Side-chain recognition between a nanobody and Mobile mystery protein B

A lone tryptophan marks the site considered here on Mobile mystery protein B, a bacterial protein. It belongs to a loop, and shares the surface with helices bearing arginines, acidic groups and aliphatic side chains. The binder is a nanobody, and its variants are compared in turn with the working design, the best one so far. All structures and binding effects described here are computed, not measured.

Target sequence: MEEDDPLFQDDDEANTPLTTEEREQLIPSYITLRHELNEAEQVNIGEGLRWAMSRRRNVLDPDFLNELHHRMFGDVWRWAGQYRTTGRNIGVDAHRVAMDVRQTVDDVRYWVEHRTYPPDEIAVRFSHRLVDIHPYPNGNGRFSRLIGDLLARQLGQPPFSWGRANLVDAGETRTRYIAALRAADNHDITPLLAFSRS

Starting nanobody: QVQLQESGGGLVQAGGSLRLSCAASGFTVGLFWMGWYRQAPGKEREFVAWISLFGYTRYADSVKGRFTISRDNAKNTVYLQMNSLKPEDTAVYYCARIFLYFLDEQVYWGQGTQVTVSS

The two are predicted to dock like this:
Amino acid sequence: MEEDDPLFQDDDEANTPLTTEEREQLIPSYITLRHELNEAEQVNIGEGLRWAMSRRRNVLDPDFLNELHHRMFGDVWRWAGQYRTTGRNIGVDAHRVAMDVRQTVDDVRYWVEHRTYPPDEIAVRFSHRLVDIHPYPNGNGRFSRLIGDLLARQLGQPPFSWGRANLVDAGETRTRYIAALRAADNHDITPLLAFSRS
Amino acid sequence: QVQLQESGGGLVQAGGSLRLSCAASGFTVGLFWMGWYRQAPGKEREFVAWISLFGYTRYADSVKGRFTISRDNAKNTVYLQMNSLKPEDTAVYYCARIFLYFLDEQVYWGQGTQVTVSS
Repeated sequence: MEEDDPLFQDDDEANTPLTTEEREQLIPSYITLRHELNEAEQVNIGEGLRWAMSRRRNVLDPDFLNELHHRMFGDVWRWAGQYRTTGRNIGVDAHRVAMDVRQTVDDVRYWVEHRTYPPDEIAVRFSHRLVDIHPYPNGNGRFSRLIGDLLARQLGQPPFSWGRANLVDAGETRTRYIAALRAADNHDITPLLAFSRS
Repeated sequence: QVQLQESGGGLVQAGGSLRLSCAASGFTVGLFWMGWYRQAPGKEREFVAWISLFGYTRYADSVKGRFTISRDNAKNTVYLQMNSLKPEDTAVYYCARIFLYFLDEQVYWGQGTQVTVSS
């Protein structure tokens, strides 16, 4: 039942399901149920985060972003670390992905260098830009939140809770995140900034 | 295959201490957020503490300063040191594994261990 609902696997709003070609790139042959997929992805994401934390990384580098996505999902999906070639109901046109990621990295470098925003806000704006671009076939929400945590750490901040500080009411968490993303899309970062520490 | 085995609960006098252990198998605790929750009779399960995979910790206000969560990655085990125990700490304590960066409710619960604090 809940195993057959791939539309809500990613934390992004109203995401387009993977194509047949993309679904065929699942690596572990034993996975036939949602909870098996969730477990495999969760383990892989944890490994990717530990890899990212094992030494100093240049997180403001498109090559690092692709490597991190690969480290997070590459045991599960063959397309991990590769920009999508398909359209989505959210995100930029596929041919613009590489350019928009480079532009985002350059913008964030500028913000860090010039202290354009407070550190938490720099990290949250970076995360939001990546969600908005939607660079990969899937995992964009989890990837973007992880990147936000990595950048926040490098700016001297503790990791965000992303709406899960107490883990009591997880059903509302996704709804609040999607609403906060929509506000950020309309140039109001305040809800997403508040959500990230809630 | 994934299992969380809590131990260390029991009966203790008010003001006393207990250390709860949560031994994990089938996964690596250092790759997840791990936590402790508790449920008193007739009440909803409530947050007590969690530890991130980086070692950051958070506590409910009611236990802050008295309880300490910790992790031993070599033993794949999470601990809750409970000091200055009060009768209102009486509850079943559950170890929890939390999926990293998932926003859906994806918490794996242990079986729980009873803690009873007598006045």

Numbering is sequential along each chain and follows no antibody scheme. At the start, the binder's CDR1 lies along the target helix carrying Q42 and R50, CDR2 meets target L49, M53 and P159, and CDR3 reaches target R142, R145, R174 and the tryptophan, W162.

Trial 1, L103I in CDR3, is predicted to be tolerated. Leucine rests against target R145, R174 and Y177, and isoleucine keeps these partners while adding T173 and F195. Either aliphatic shape seems to serve, and the working design keeps its leucine.

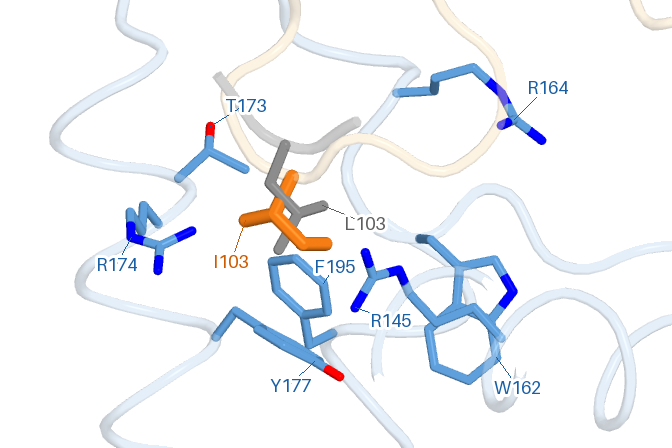
L103I beside target R145, R174 and Y177, with the old side chain gray, the new one orange and target residues blue. Only one of the repeated predictions is pictured each time, with dashes for its possible hydrogen bonds; the text counts only contacts that most of the models share.

In trial 2, Y101F is predicted to diminish binding. This CDR3 tyrosine lies among target R142, R145, L146 and W162 and hydrogen-bonds to D149. Phenylalanine meets only target I45 and R142, the nanobody shifts, and its neighbouring L100 and F102 lose contacts. The missing hydroxyl probably helps hold the loop in register.

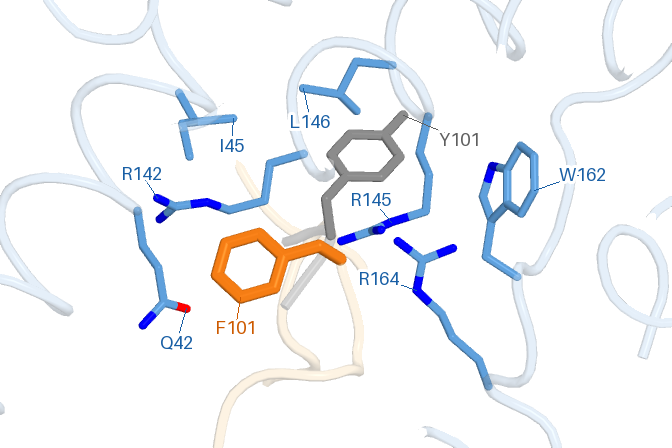
Y101F with target I45, R142, R145 and W162.

Trial 3 makes the CDR2 replacement F54P, and the predicted effect is positive. Phenylalanine covers target L49, M53 and P159, whereas proline retains only M53. Elsewhere, binder L53 gains contact with target G46 and binder L100 with target Q42, so removing the aromatic ring may let other residues settle against the helix. P54 enters the working design.

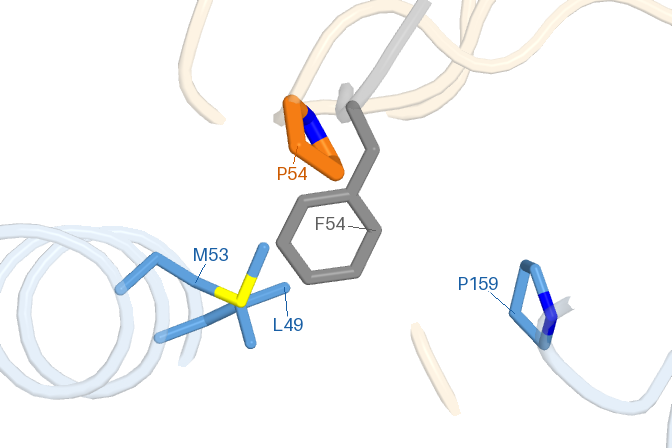
F54P with target L49, M53 and P159.

R58E, in trial 4, leaves predicted binding about the same. The CDR2 arginine only grazes target S161, A165 and R197, and glutamate finds no lasting partner. Reversing a charge so loosely engaged appears to matter little, and the replacement is not kept.

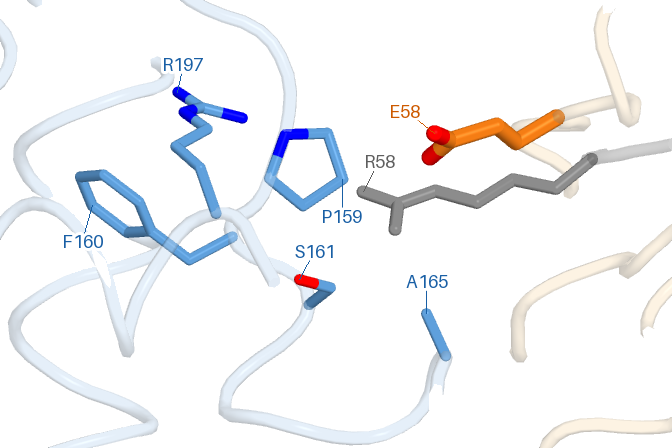
R58E with target S161, A165 and R197.

Trial 5 tests R58V, and the predicted effect is neutral. Valine gives up the arginine's glancing contacts and forms no steady ones of its own. Basic, acidic and nonpolar side chains thus fare alike here, and R58 stays.

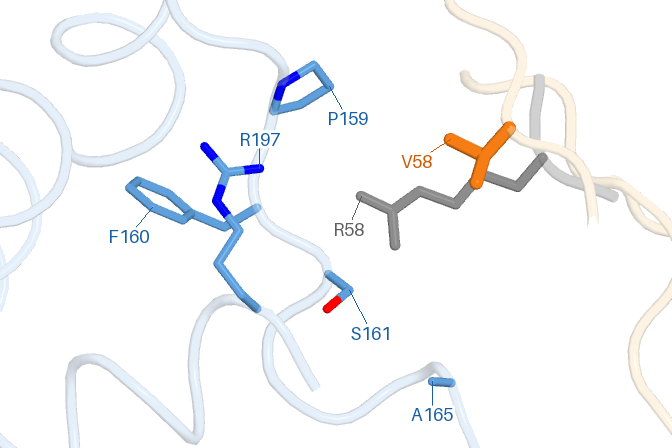
R58V with target S161, A165 and R197.

Trial 6, L103D, is predicted to be severely damaging. Aspartate forms salt bridges with target R142, R145 and R174, but abandons the leucine's contacts with T173 and Y177, while binder F99 comes away from target N38 and Q42. Arginine has a hydrocarbon stem as well as a charged tip, and this patch seems to reward nonpolar cover more than charge pairing, which carries the cost of shedding water.

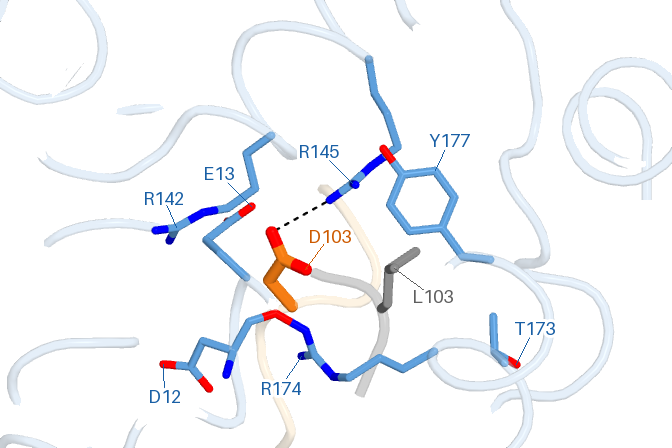
L103D with target R142, R145, R174 and Y177.

Trial 7 combines L31A+R58E, and the variant is predicted to bind better. In CDR1, alanine loses the leucine's contacts with target G46 and E47 but keeps the backbone hydrogen bond to Q42. E58 again has no steady partner. The binder's Y37, F47 and I98 gain contacts on the target loop at R164 and A165, while its R97 loses a salt bridge to target E39. Since R58E alone is neutral, the smaller residue at 31 is the likelier cause, though the two may cooperate. Both are carried forward.

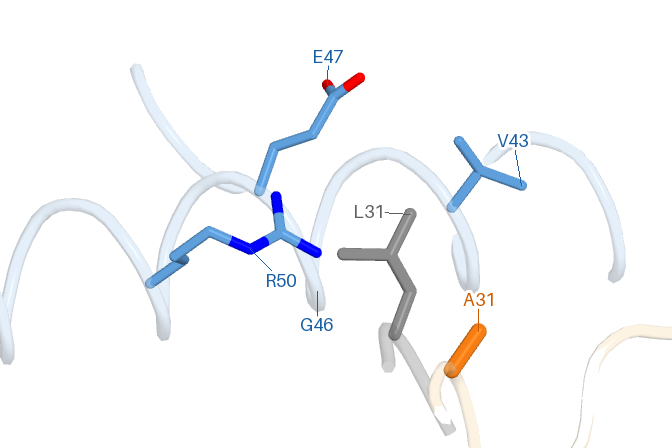
L31A with target V43, G46, E47 and R50.

With F99G, trial 8 is predicted to bind far worse. The CDR3 ring lies across target N38, E39 and Q42, and glycine leaves this stretch of helix largely uncovered. Binder A31 also loses its bond to target Q42. Lost surface and a more flexible loop could both contribute.

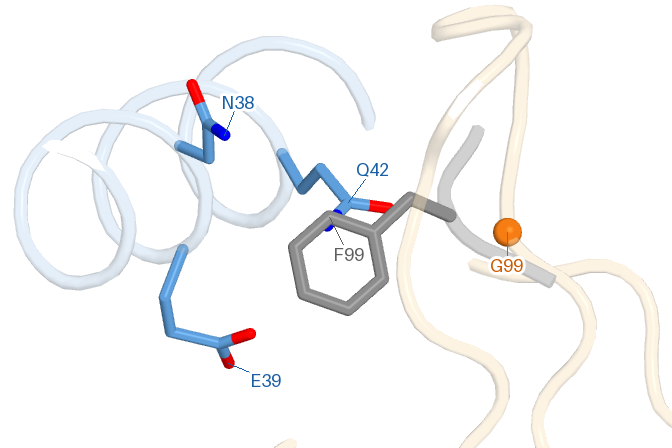
F99G with target N38, E39 and Q42.

Trial 9 introduces L53V in CDR2, with essentially no predicted change. Leucine leans on target L49, while the shorter valine makes no steady contact, which suggests that this interaction is dispensable. The working design retains L53.

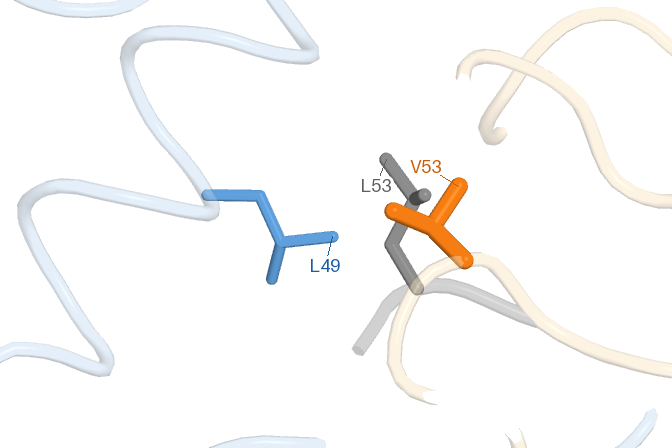
L53V with target L49.

For L53Q, in trial 10, the predicted effect is negative. Glutamine only brushes target L49, and binder Y56, F102 and L103 each lose some contact. As valine gives up L49 harmlessly, the likelier problem is a polar amide beside a nonpolar patch.

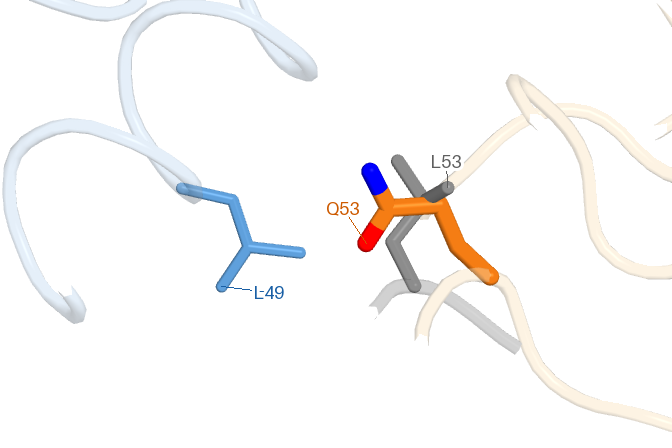
L53Q with target L49.

Trial 11, F102T, is predicted to diminish binding sharply. This CDR3 phenylalanine spans two target helices, touching N38, Q42 and I45 on one and R142 on the other. Threonine scarcely reaches target R142 and R145, and the nanobody changes position. A small polar side chain apparently cannot bridge the gap.

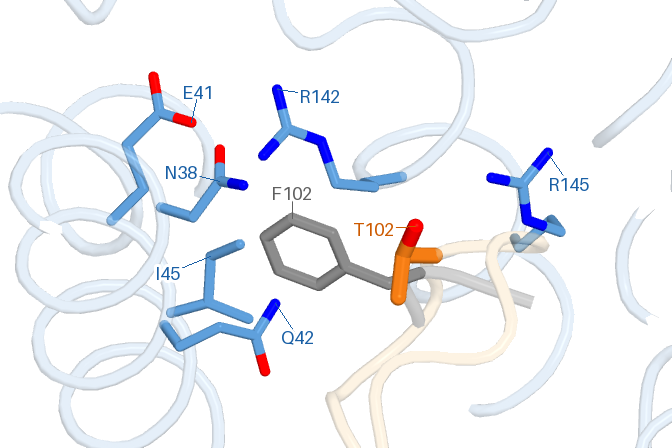
F102T with target N38, Q42, I45 and R142.

Trial 12 makes the replacement F102P and is predicted to bind much worse. The aromatic ring's contacts give way to faint ones with target R145 and L167. Proline is largely nonpolar, so the shortcoming it shares with threonine is probably reach, perhaps compounded by its constrained backbone.

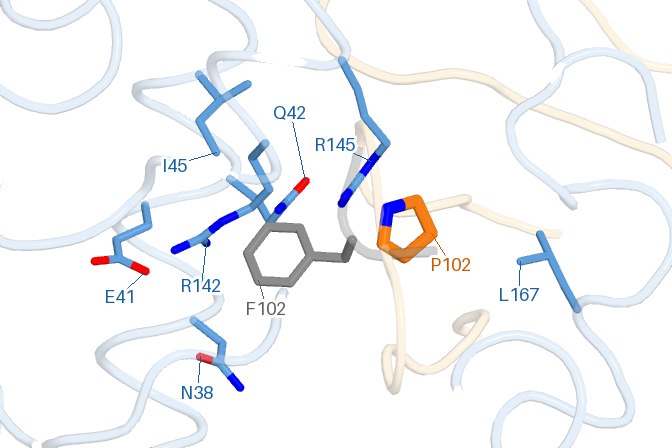
F102P with target Q42, I45, R145 and L167.

In trial 13, the CDR1 replacement W33L is predicted to be damaging. Both side chains touch target R164, but with leucine, binder I98 loses target R164 and L167, and binder Y56 loses target P159. The broad indole may therefore brace the binder residues around it.

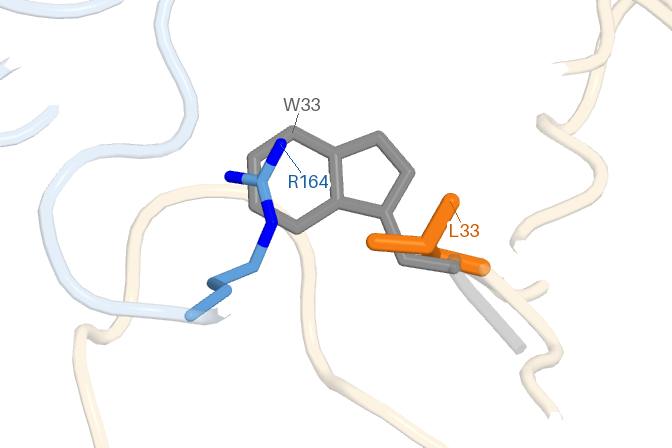
W33L with target R164.

The predicted effect of trial 14, Y101L, is strongly negative. Leucine preserves the contacts with target R142, R145 and L146, including the backbone hydrogen bond, but reaches neither D149 nor W162. Binder F102 also parts from target Q42 and I45. Taken with Y101F, this suggests that the pocket needs a long ring and a hydroxyl together.

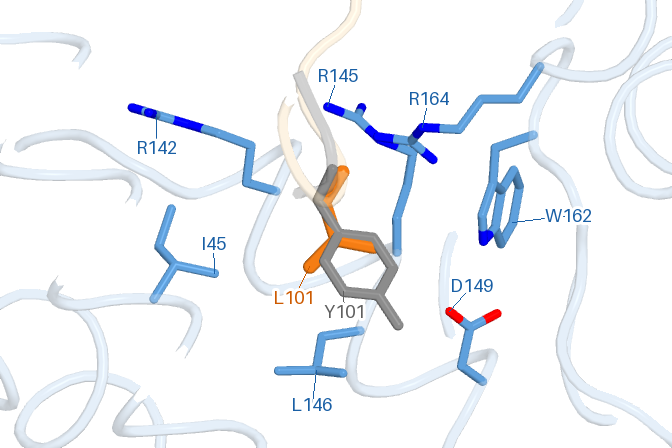
Y101L with target R145, L146, D149 and W162.

Trial 15 pairs F102N+L103M and is predicted to be highly damaging. Asparagine retains only target R142 from the phenylalanine's partners, whereas methionine keeps all of the leucine's: target R145, W162, R174, Y177 and F195. This pattern and the earlier replacements at 102 point toward the missing ring, although neither change is tested alone.

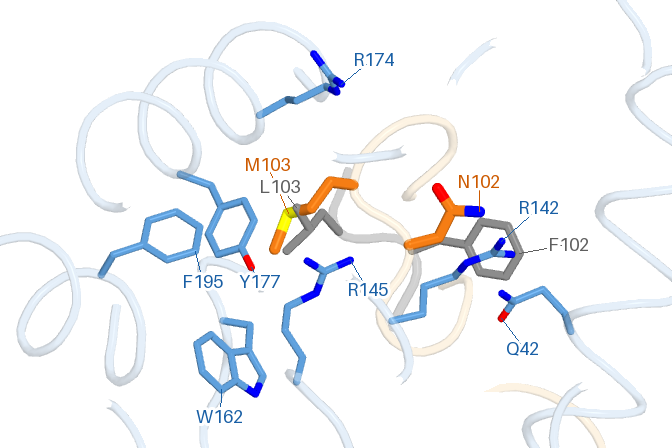
F102N+L103M with target Q42, R142, W162 and Y177.

Trial 16, W50Q+D104L, is predicted to bind far worse. In CDR2, tryptophan rests on target R164, which glutamine hardly meets. In CDR3, aspartate hydrogen-bonds to the target backbone from G171 to R174, at the start of a helix, where exposed amide groups suit a carboxylate. Leucine cannot accept such bonds and instead lies against target D12 and R174, with the nanobody displaced. Losing this helix cap is a plausible cause, but its effect cannot be separated from that of W50Q.

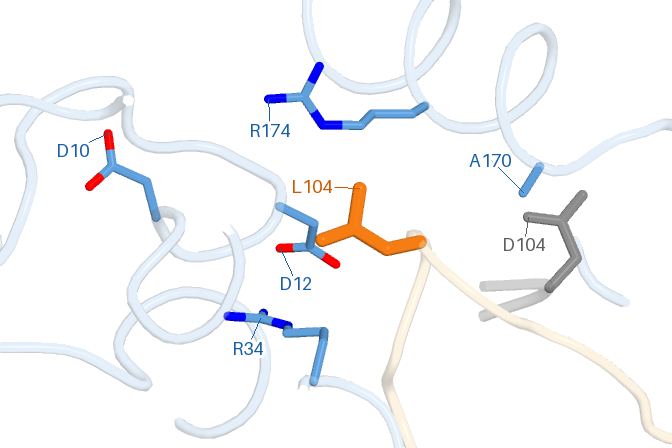
D104L with target D12, A170 and R174, the old binder laid onto the new pose.

In trial 17, P54M is predicted to boost binding. Proline only skims target M53, and methionine lightly touches both R50 and M53. Farther along CDR2, E58 now forms a salt bridge with target R164. A more flexible loop might permit that pairing, but the local contacts do not explain why methionine surpasses both proline and phenylalanine. M54 joins the working design.

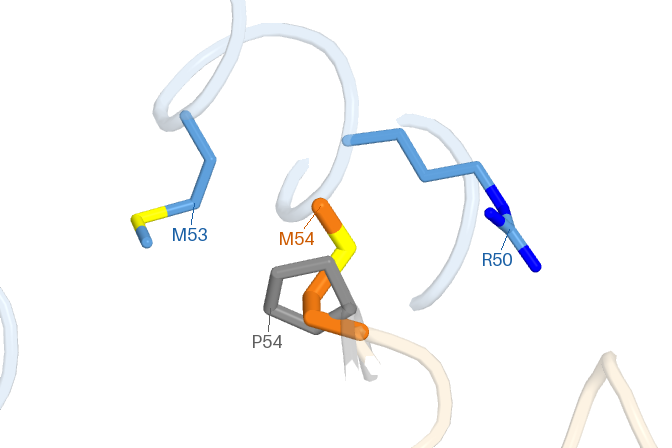
P54M with target R50 and M53.

Trial 18, E105Q, is predicted to diminish binding greatly. The CDR3 glutamate forms a salt bridge with target R174, whereas glutamine lies against target L167 and A170 instead. The bridge from binder E58 to target R164 also disappears. The two side chains are almost the same size, so charge is probably what matters, and E105 stays.

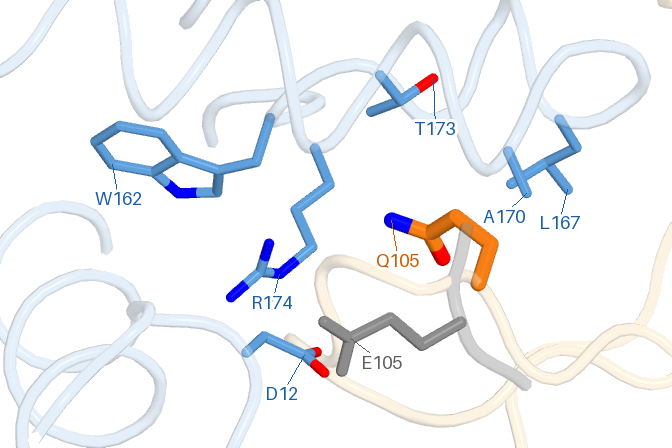
E105Q with target L167, A170 and R174.

The best design overall is that of trial 17. It differs from the start by L31A+F54M+R58E, is predicted to bind far better, and has a confidently modelled interface.

Final nanobody: QVQLQESGGGLVQAGGSLRLSCAASGFTVGAFWMGWYRQAPGKEREFVAWISLMGYTEYADSVKGRFTISRDNAKNTVYLQMNSLKPEDTAVYYCARIFLYFLDEQVYWGQGTQVTVSS

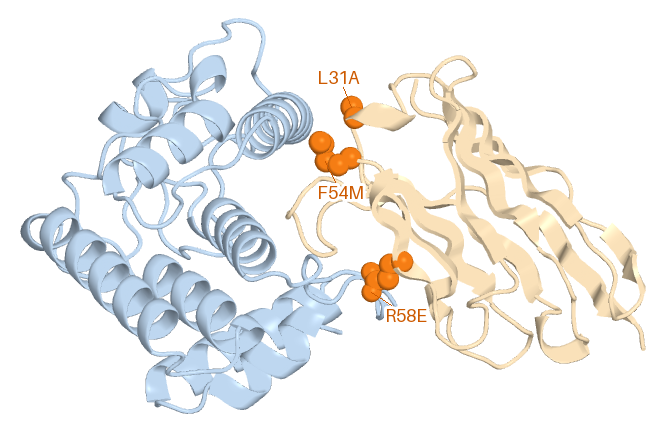
The final complex, with the target pale blue, the binder pale orange and the changed side chains A31, M54 and E58 as orange spheres.

The predictions favor a binder whose CDR3 carries the interface. They call for aromatic rings at 99 and 102 against the target helix around Q42, a tyrosine at 101 reaching target D149 and W162, and an aliphatic residue at 103 against target Y177 and the nearby arginines. They favor a negative charge at 105, facing target R174, and probably an aspartate at 104 against the target backbone. Outside CDR3, they prefer tryptophan at 33, a nonpolar residue at 53, methionine at 54, and alanine at 31 together with glutamate at the otherwise permissive position 58.

The same predictions argue against shrinking the CDR3 rings, removing the hydroxyl at 101, neutralizing 105, or placing an amide at 53. They also caution against adding an acid merely because target arginines are close: at binder position 103, nonpolar contact is expected to serve far better than salt bridges.